Antibody Fv design against a DUF2285 domain-containing protein

A helical phenylalanine, with tryptophans nearby, marks the binding site on this DUF2285 domain-containing protein from Hyphomicrobiales. The site also takes in a helical stretch rich in arginine and lysine, and a loop carrying threonine and serine. All structures and binding effects here are computed rather than measured, and they may be mistaken.

Target sequence: MPKQPNSHIANAAPTSSVPTGYDEDRMLTYIRLLDASAEGTDWREVARIVLHIDPEREPERAFRAWATHLARARWMTRKRNELRQLHDEWWG

Starting Fv: VH: QVQLVQSGAEVKKPGASVKVSCKASGYTFIADQANWVRQATGQGLEWMGWIYMAIGSTGYAQKFQGRVTMTRNTSISTAYMELSSLRSEDTAVYYCARNNDDGAEYDLYYWGQGTTVTVSS VL: QSVLTQPPSVSAAPGQKVTISCSGSSSNIGSLFVSWYQQLPGTAPKLLIYDDDERPSGIPDRFSGSKSGTSATLGITGLQTGDEADYYCGTRLDVGSTRRVFGGGTKLTVL

Folding the sequences together gives this model.
């Protein structure tokens, strides 16, 4: 499977009621957020490793990015099969 | 089960401040966001702002910017909303509401019982 | 004031179906998630519908939500006298926004 490059992470995830181009470009990021959440990984580590935001230097930015993108990833799983299908294809 | 319990009713004079508390029990997730919504008698719902409990960051509705302060004490799972320079039109029931980690992260899932604030001279 | 428009009242008999509309614009209902809240007399609001059409745990399936274009609809079937309440639509925060918006509310009378 080809690896996707890391995409720029906005300070907050989209609030659109439909998937956007931003979401399409960050499907792997969303999968990683869901996996980390299921494992109980500390949000600071997730922000640092998955979102590439330093939680010690930018704690408010890191927290908001983590919280909103995790929520977005959960929504994508419930309403759209694409996130789950990509997860199975990439990690399967 | 999650419960949000708010502080009791307040009677204030114009120009004073009020601080309403909202204590959560049974609440365990980190992305916990407390929201404040008020409702004057016979009127609709008016959103005031939010606070993320873990980090303390806030976002206020423009109407209340400069008069509202939202804080929290994480050790007792309590959010606070303070409204200053009270006027008679601030007479309302003030609700806290909090999100849930099960798909309603942006929505007002749990609600407190409300706190009546009366501003009269 | 309220950018989301709801009829001020609707009524129907027990056992019937009613719908409550919520009209907005492409910048709110057309692009943001819609939620619905029930407020029984003398009580705090309760979340009925989130993410346009999802029900929280404990909400019976006779409550439904849908959205088309810039309009959202709450549907209630099998009306009961206990459904008599005020109903509010609301949108989720805009991208980068710190604002929630509610409709003006609709009073449902069950006769």
């Amino acid at each position: 499977m080809p690896k996707q490059p890391n995409s720029h992470i906005a300070n907050a995830a989209p609030t659109s009621s439909v998937p956007t181009g931003y979401d399409e470009d960050r499907m792997l990021t969303y999968i990683r957020l869901l996996d980390a959440s299921a494992e109980g990984t500390d949000w600071r580590e997730v922000a640092r490793i998955v979102l590439h935001i330093d939680p010690e230097r930018e704690p408010e930015r890191a927290f908001r990015a983590w919280a909103t993108h995790l929520a977005r990833a959960r929504w994508m799983t419930r309403k759209r099969n694409e996130l789950r299908q990509l997860h199975d294809e990439w990690w399967g | 089960q999650v419960q949000l319990v708010q502080s009791g009713a307040e009677v204030k004079k114009p120009g004073a401040s009020v601080k309403v508390s909202c204590k959560a029990s049974g609440y365990t997730f980190i992305a916990d966001q407390a929201n404040w919504v008020r409702q004057a008698t016979g009127q609709g719902l008016e959103w005031m702002g939010w606070i993320y409990m873990a980090i303390g960051s806030t976002g206020y509705a423009q109407k209340f910017q400069g008069r509202v302060t939202m804080t929290r004490n994480t050790s007792i799972s309590t959010a606070y909303m303070e409204l200053s320079s009270l006027r008679s039109e601030d007479t309302a029931v003030y609700y806290c509401a909090r999100n849930n980690d099960d798909g309603a992260e942006y929505d007002l899932y749990y609600w407190g019982q409300g706190t009546t604030v009366t501003v009269s001279s | 004031q309220s950018v989301l428009t709801q009829p001020p009242s609707v009524s129907a008999a027990p056992g019937q179906k009613v719908t409550i509309s919520c009209s907005g614009s492409s910048s709110n209902i057309g692009s943001l998630f819609v939620s619905w809240y029930q407020q029984l007399p003398g009580t705090a609001p309760k979340l009925l519908i989130y993410d346009d059409d999802e029900r929280p745990s404990g909400i019976p399936d006779r409550f439904s939500g849908s959205k088309s274009g810039t309009s959202a609809t709450l549907g209630i079937t099998g009306l009961q006298t206990g459904d008599e309440a005020d109903y509010y639509c609301g949108t989720r925060l805009d991208v980068g926004s710190t604002r929630r918006v509610f409709g003006g509310g609709t009073k449902l009378t069950v006769l």

Binder residues carry H: for the heavy chain or L: for the light chain, and target residues have no prefix. Numbering is sequential along each chain.

At the start, CDR-H1 lies against W66, CDR-H2 covers F63 and E60, and CDR-H3 reaches T68, A71 and R78. The light chain meets the loop from T15 to S17, touches W75, and pairs its acidic CDR-L2 with R78 and K79. Each variant is built on the best design so far and compared with it.

Predicted binding after H:A31T and L:L32I is on par with that of the starting design, which stays in place. In CDR-H1, threonine keeps the alanine's contact with W66 and also reaches A67, while neighboring H:I30 picks up W43. In CDR-L1, isoleucine only grazes T15, where leucine rests against it. A small gain and a small loss may cancel, or neither may matter much.

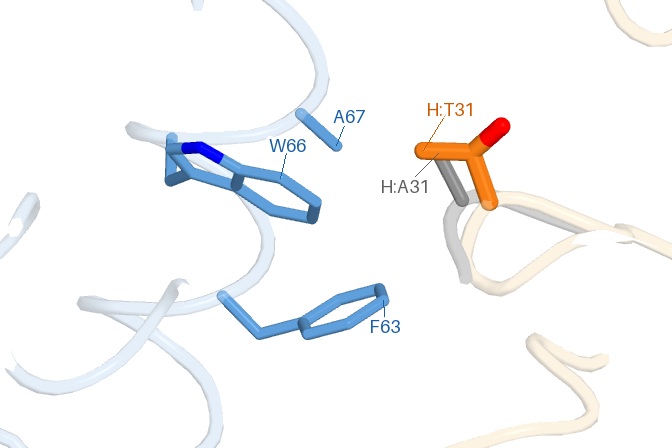
H:A31T near F63, W66 and A67, with the old side chain in gray, the new one in orange and target residues in blue. These views use one predicted model apiece and draw its polar contacts as dashes; only those that persist from model to model count as bonds in the text.

For L:D51N in CDR-L2, the computed effect on binding is neutral, and aspartate stays. The uncharged amide gives up the salt bridge to R78 and only brushes that residue and W75. L:D53 and L:E54 both lose their salt bridges to K79, the former ending up near the like-charged E82 and the latter pairing with R78. Neighboring acids seem able to cover for one another here.

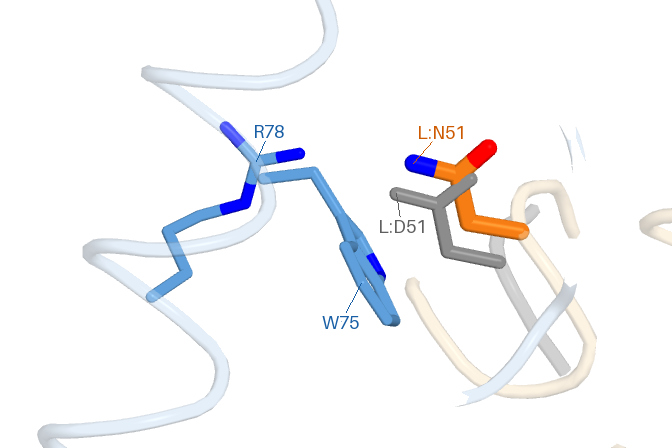
L:D51N beside W75 and R78.

With H:I30T and H:A54E, engagement of the target is predicted to strengthen, making this the best design so far. In CDR-H2, alanine touches only F63, whereas glutamate also lies against W43, hydrogen-bonds to it and forms a salt bridge with R44. In CDR-H1, threonine preserves isoleucine's contact with W66, and elsewhere L:R92 settles against T15. Glutamate's reach and charge plausibly suit an aromatic patch bordered by arginine, but neither substitution is tested alone here.

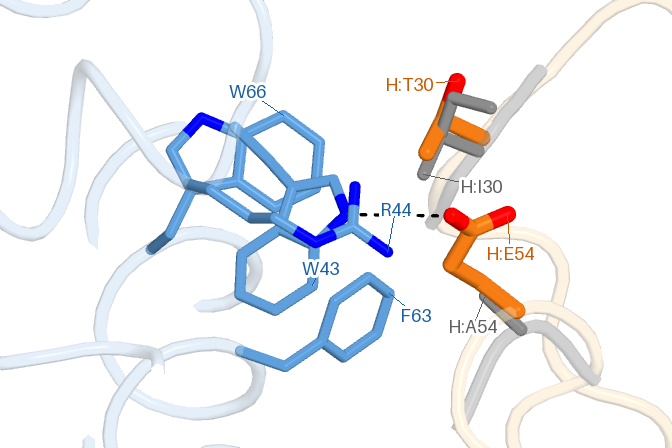
H:I30T and H:A54E with W43, R44, F63 and W66.

The combined H:D101E and L:R92L change helps modelled binding, and both substitutions are carried forward. In CDR-H3, aspartate scarcely reaches R74. Glutamate, one methylene longer, lies along it and makes a salt bridge and a hydrogen bond involving the backbone. In CDR-L3, leucine keeps arginine's contact with T15 while removing a positive charge, and elsewhere H:Y52 gains contact with R64. Better reach to R74 is an attractive explanation, though the light-chain substitution may contribute too.

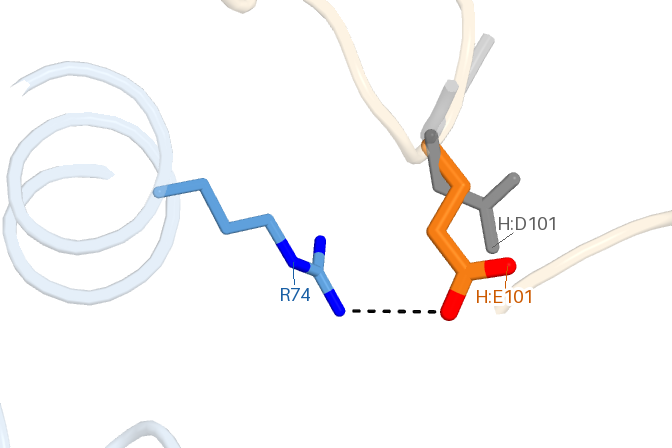
H:D101E next to R74.

Binding after H:I55Y is predicted to be far worse than that of the best design so far, so isoleucine stays. This CDR-H2 residue fits against W43 and F63. With tyrosine, the binder cannot be placed reliably on the target, leaving no new contacts to interpret. The large ring may simply not fit the space that isoleucine fills.

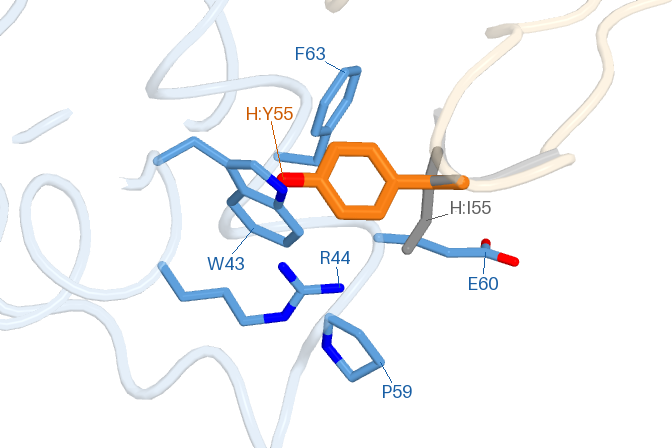
H:I55Y laid onto the earlier design's pose, among W43, R44, P59, E60 and F63.

For L:E54D in CDR-L2, the expected effect is neutral, and the substitution is not kept. At this stage the glutamate sits near E82, another acid. The shorter aspartate instead forms a salt bridge with K79, as does L:D53. The pairing looks better but brings no clear benefit, perhaps because water competes well for these charges.

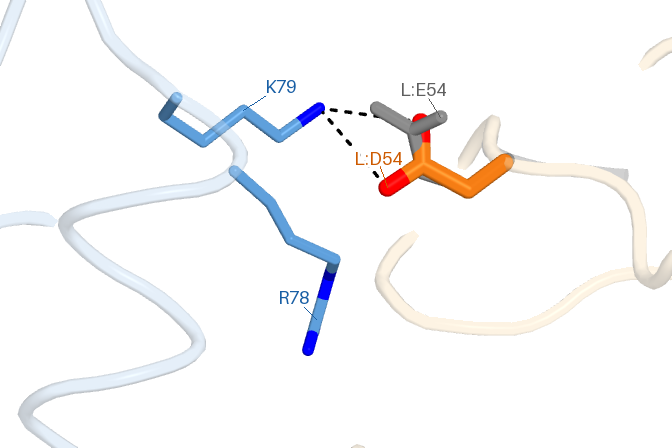
L:E54D with R78 and K79.

Modelled engagement by the H:Y106D variant is essentially unchanged, and tyrosine remains. This CDR-H3 ring now rests on T15, while aspartate finds no lasting partner. H:E105 gains a salt bridge to R78, but H:D102 loses its backbone hydrogen bond there and H:Y52 loses R64. Either the ring contributes little or these shifts balance.

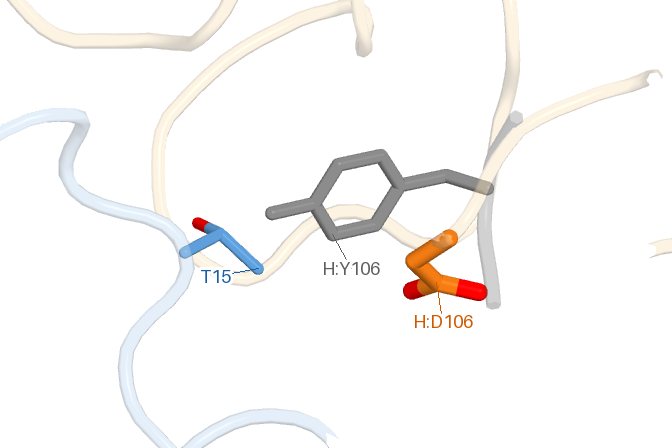
H:Y106D near T15.

The H:Y52E change severely hurts predicted binding and is discarded. In CDR-H2, tyrosine spans F63 and R64, whereas glutamate holds only F63. Nearby, H:I55 touches E60 and H:S57 switches from resting on E60 to hydrogen-bonding with it, while L:D51 gains W75. A broad ring probably suits the phenylalanine and the arginine's long side chain better than a carboxylate, which is costly to shield from water.

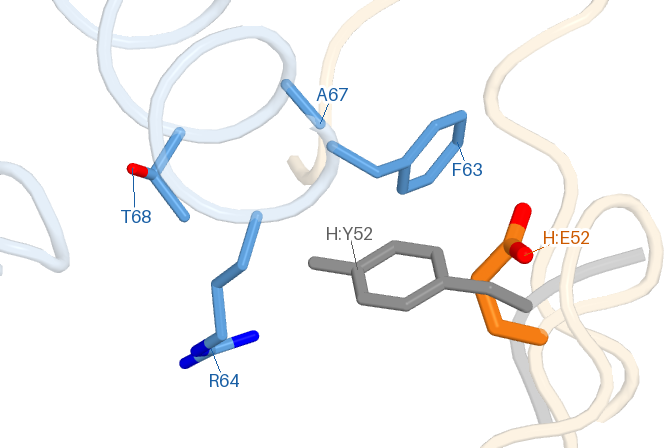
H:Y52E with F63, R64, A67 and T68.

Computed binding after H:D102E is level with that of the best design so far, which keeps its aspartate. That CDR-H3 residue has a backbone hydrogen bond with R78, and glutamate makes no persistent contact. The bond appears to be dispensable.

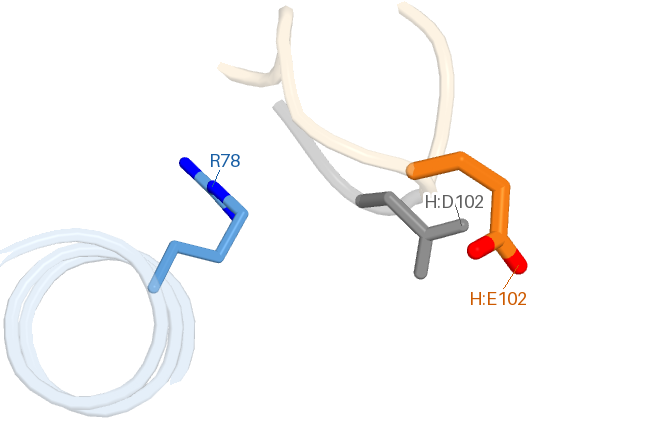
H:D102E beside R78.

For L:F33M in CDR-L1, the predicted effect is neutral, so phenylalanine is retained. Both side chains lie against S17 and W75. This suggests that a flexible nonpolar group of similar size can do the aromatic ring's job here.

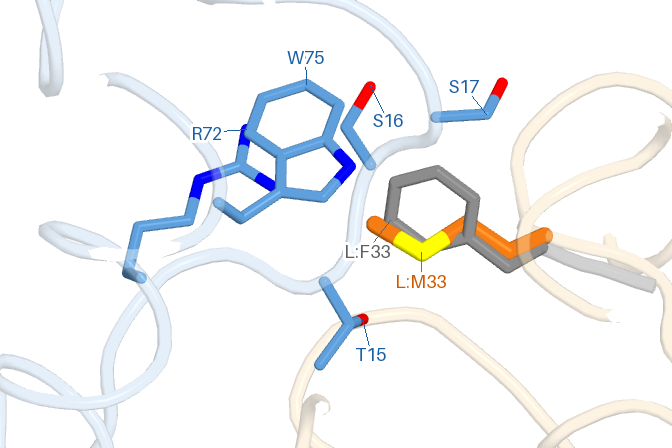
L:F33M with T15, S16, S17, R72 and W75.

With H:S57F and L:F33E, modelled engagement falls sharply, and neither is kept. In CDR-H2, phenylalanine adds P59 to serine's contact with E60. In CDR-L1, glutamate still touches S17 and W75 and adds a hydrogen bond to W75. CDR-H3 gains contact with A71 and trades its backbone hydrogen bond with R78 for a salt bridge, while H:Y52 loses R64. These contacts do not explain so large a drop. Burying a charge beside W75 or crowding CDR-H2 could be responsible.

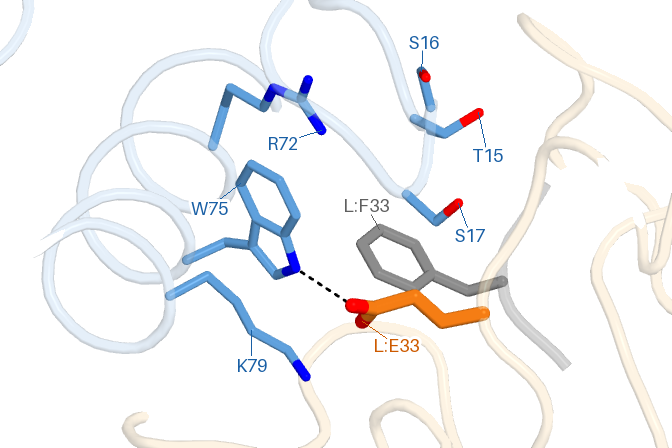
L:F33E with the T15 to S17 loop, R72, W75 and K79.

The paired H:T30M and L:T98N change is expected to hurt binding and is dropped. By now H:T30 nestles against W43, F63 and W66. Methionine loses F63, and H:E54 loses both its hydrogen bond and its close fit with W43. In CDR-L3, either residue only skims R64. The longer methionine may disturb the aromatic patch, although its effect is not isolated.

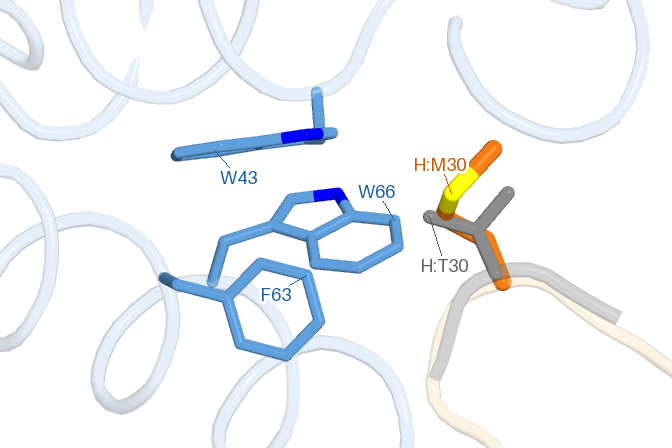
H:T30M against W43, F63 and W66.

Binding after H:T30S and L:T98S is computed to be weaker than that of the best design so far, so both threonines stay. Lacking the methyl group, H:S30 loses W43 and hardly reaches F63 and W66, while L:S98 loses the faint contact with R64. H:I55 gains E60, but one backbone hydrogen bond from H:D102 to R78 and another from L:S31 to S17 drop out. Together with the previous variant, this suggests that threonine's size suits H:30, with the caveat that L:98 changes both times.

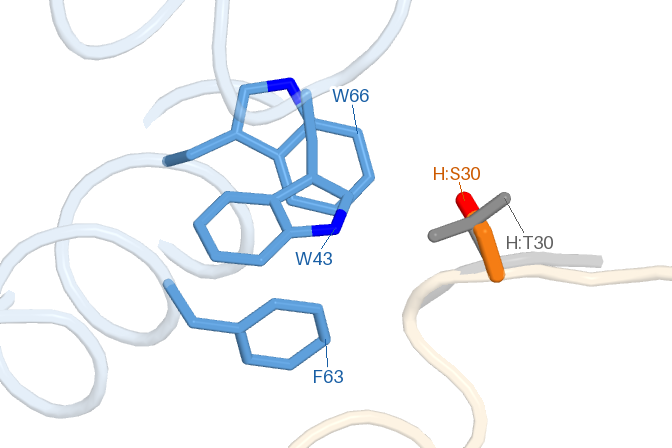
H:T30S against W43, F63 and W66.

For H:I55K with L:S31T, the predicted effect on binding is strongly unfavorable, and neither is adopted. Beforehand, H:I55 fits against W43 and F63, and L:S31 in CDR-L1 holds S17 through backbone hydrogen bonds. The variant yields no trustworthy arrangement of the complex, so its contacts are unknown. Since tyrosine alone at H:55 is also very damaging, the long, charged lysine is the likelier cause, but threonine could disturb the pairing with S17.

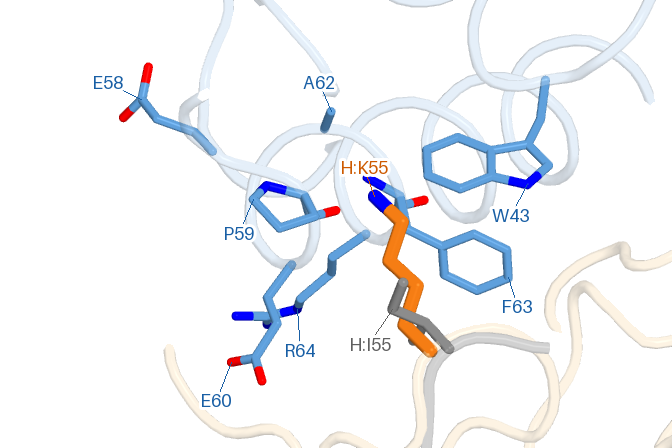
H:I55K laid onto the earlier design's pose, among W43, P59, E60, F63 and R64.

Modelled engagement by the H:E54F variant weakens, and glutamate is retained. Phenylalanine touches W43, R44 and F63 but can form neither the hydrogen bond to W43 nor the salt bridge to R44. Elsewhere, H:I55 gains E60 and H:D102 loses its bond with R78. Despite its aromatic surroundings, this CDR-H2 position seems to benefit from polar bonding that bulk cannot replace.

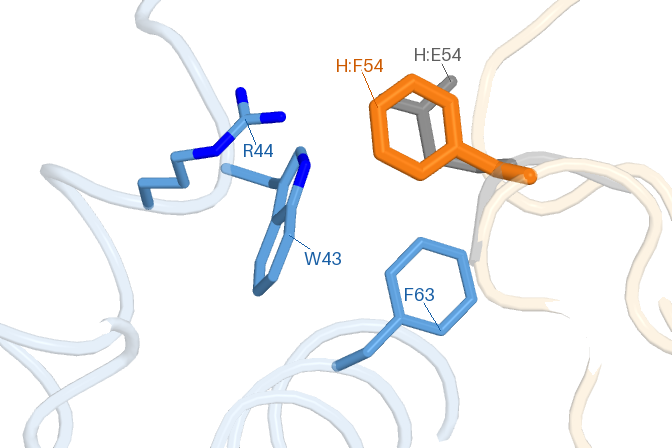
H:E54F with W43, R44 and F63.

The L:R99T change helps predicted binding and is kept. Neither side chain at this CDR-L3 position stays in touch with the target, and H:E54 loses its salt bridge to R44, so the contacts do not account for the gain. Removing a positive charge may ease the approach to an arginine-rich site.

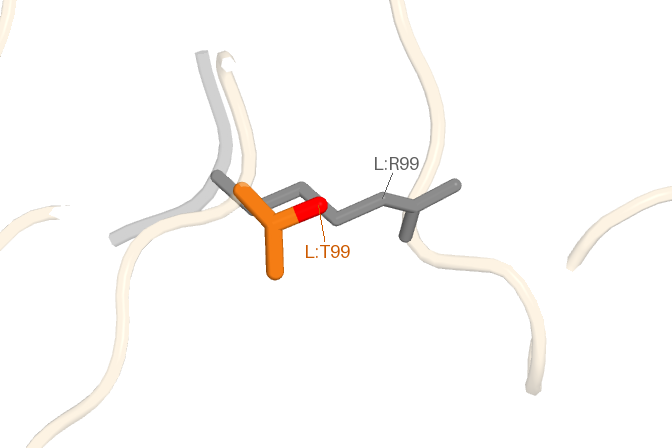
L:R99T, with no target residue close enough to be drawn.

This last variant is the best design overall. It carries H:I30T, H:A54E, H:D101E, L:R92L and L:R99T, has a confidently modelled interface, and is predicted to bind far better than the starting design.

Final Fv: VH: QVQLVQSGAEVKKPGASVKVSCKASGYTFTADQANWVRQATGQGLEWMGWIYMEIGSTGYAQKFQGRVTMTRNTSISTAYMELSSLRSEDTAVYYCARNNEDGAEYDLYYWGQGTTVTVSS VL: QSVLTQPPSVSAAPGQKVTISCSGSSSNIGSLFVSWYQQLPGTAPKLLIYDDDERPSGIPDRFSGSKSGTSATLGITGLQTGDEADYYCGTLLDVGSTTRVFGGGTKLTVL

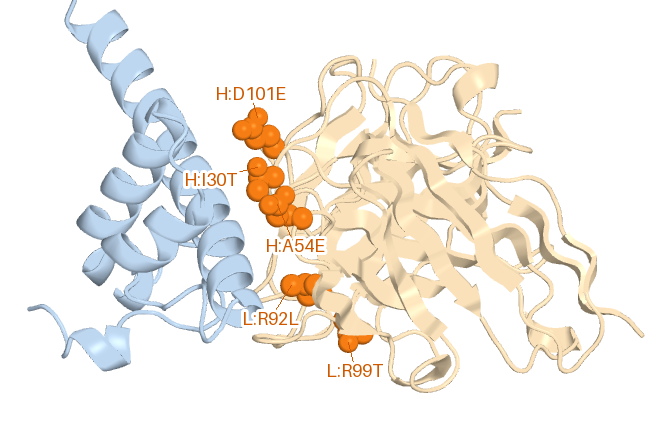
The whole final complex, with the target in pale blue, the binder in pale orange and side chains that differ from the start as orange spheres.

The predictions favor a close heavy-chain fit around F63, W43 and W66: an aromatic ring at H:52, a compact nonpolar side chain at H:55, glutamate at H:54 to hydrogen-bond with W43, and probably threonine at H:30. They also favor an acid at H:101 long enough to reach R74, tested together with leucine at L:92, and threonine over arginine at L:99. On the light chain, L:S31 holds the backbone of S17, and either phenylalanine or methionine at L:33 covers W75.

The models argue against a large ring at H:54 or H:55 and an acid at H:52. Lysine at H:55, threonine at L:31, phenylalanine at H:57 and glutamate at L:33 are suspect, though each appears only in a pair. Reshuffling the acids facing R78 and K79 brings no predicted gain.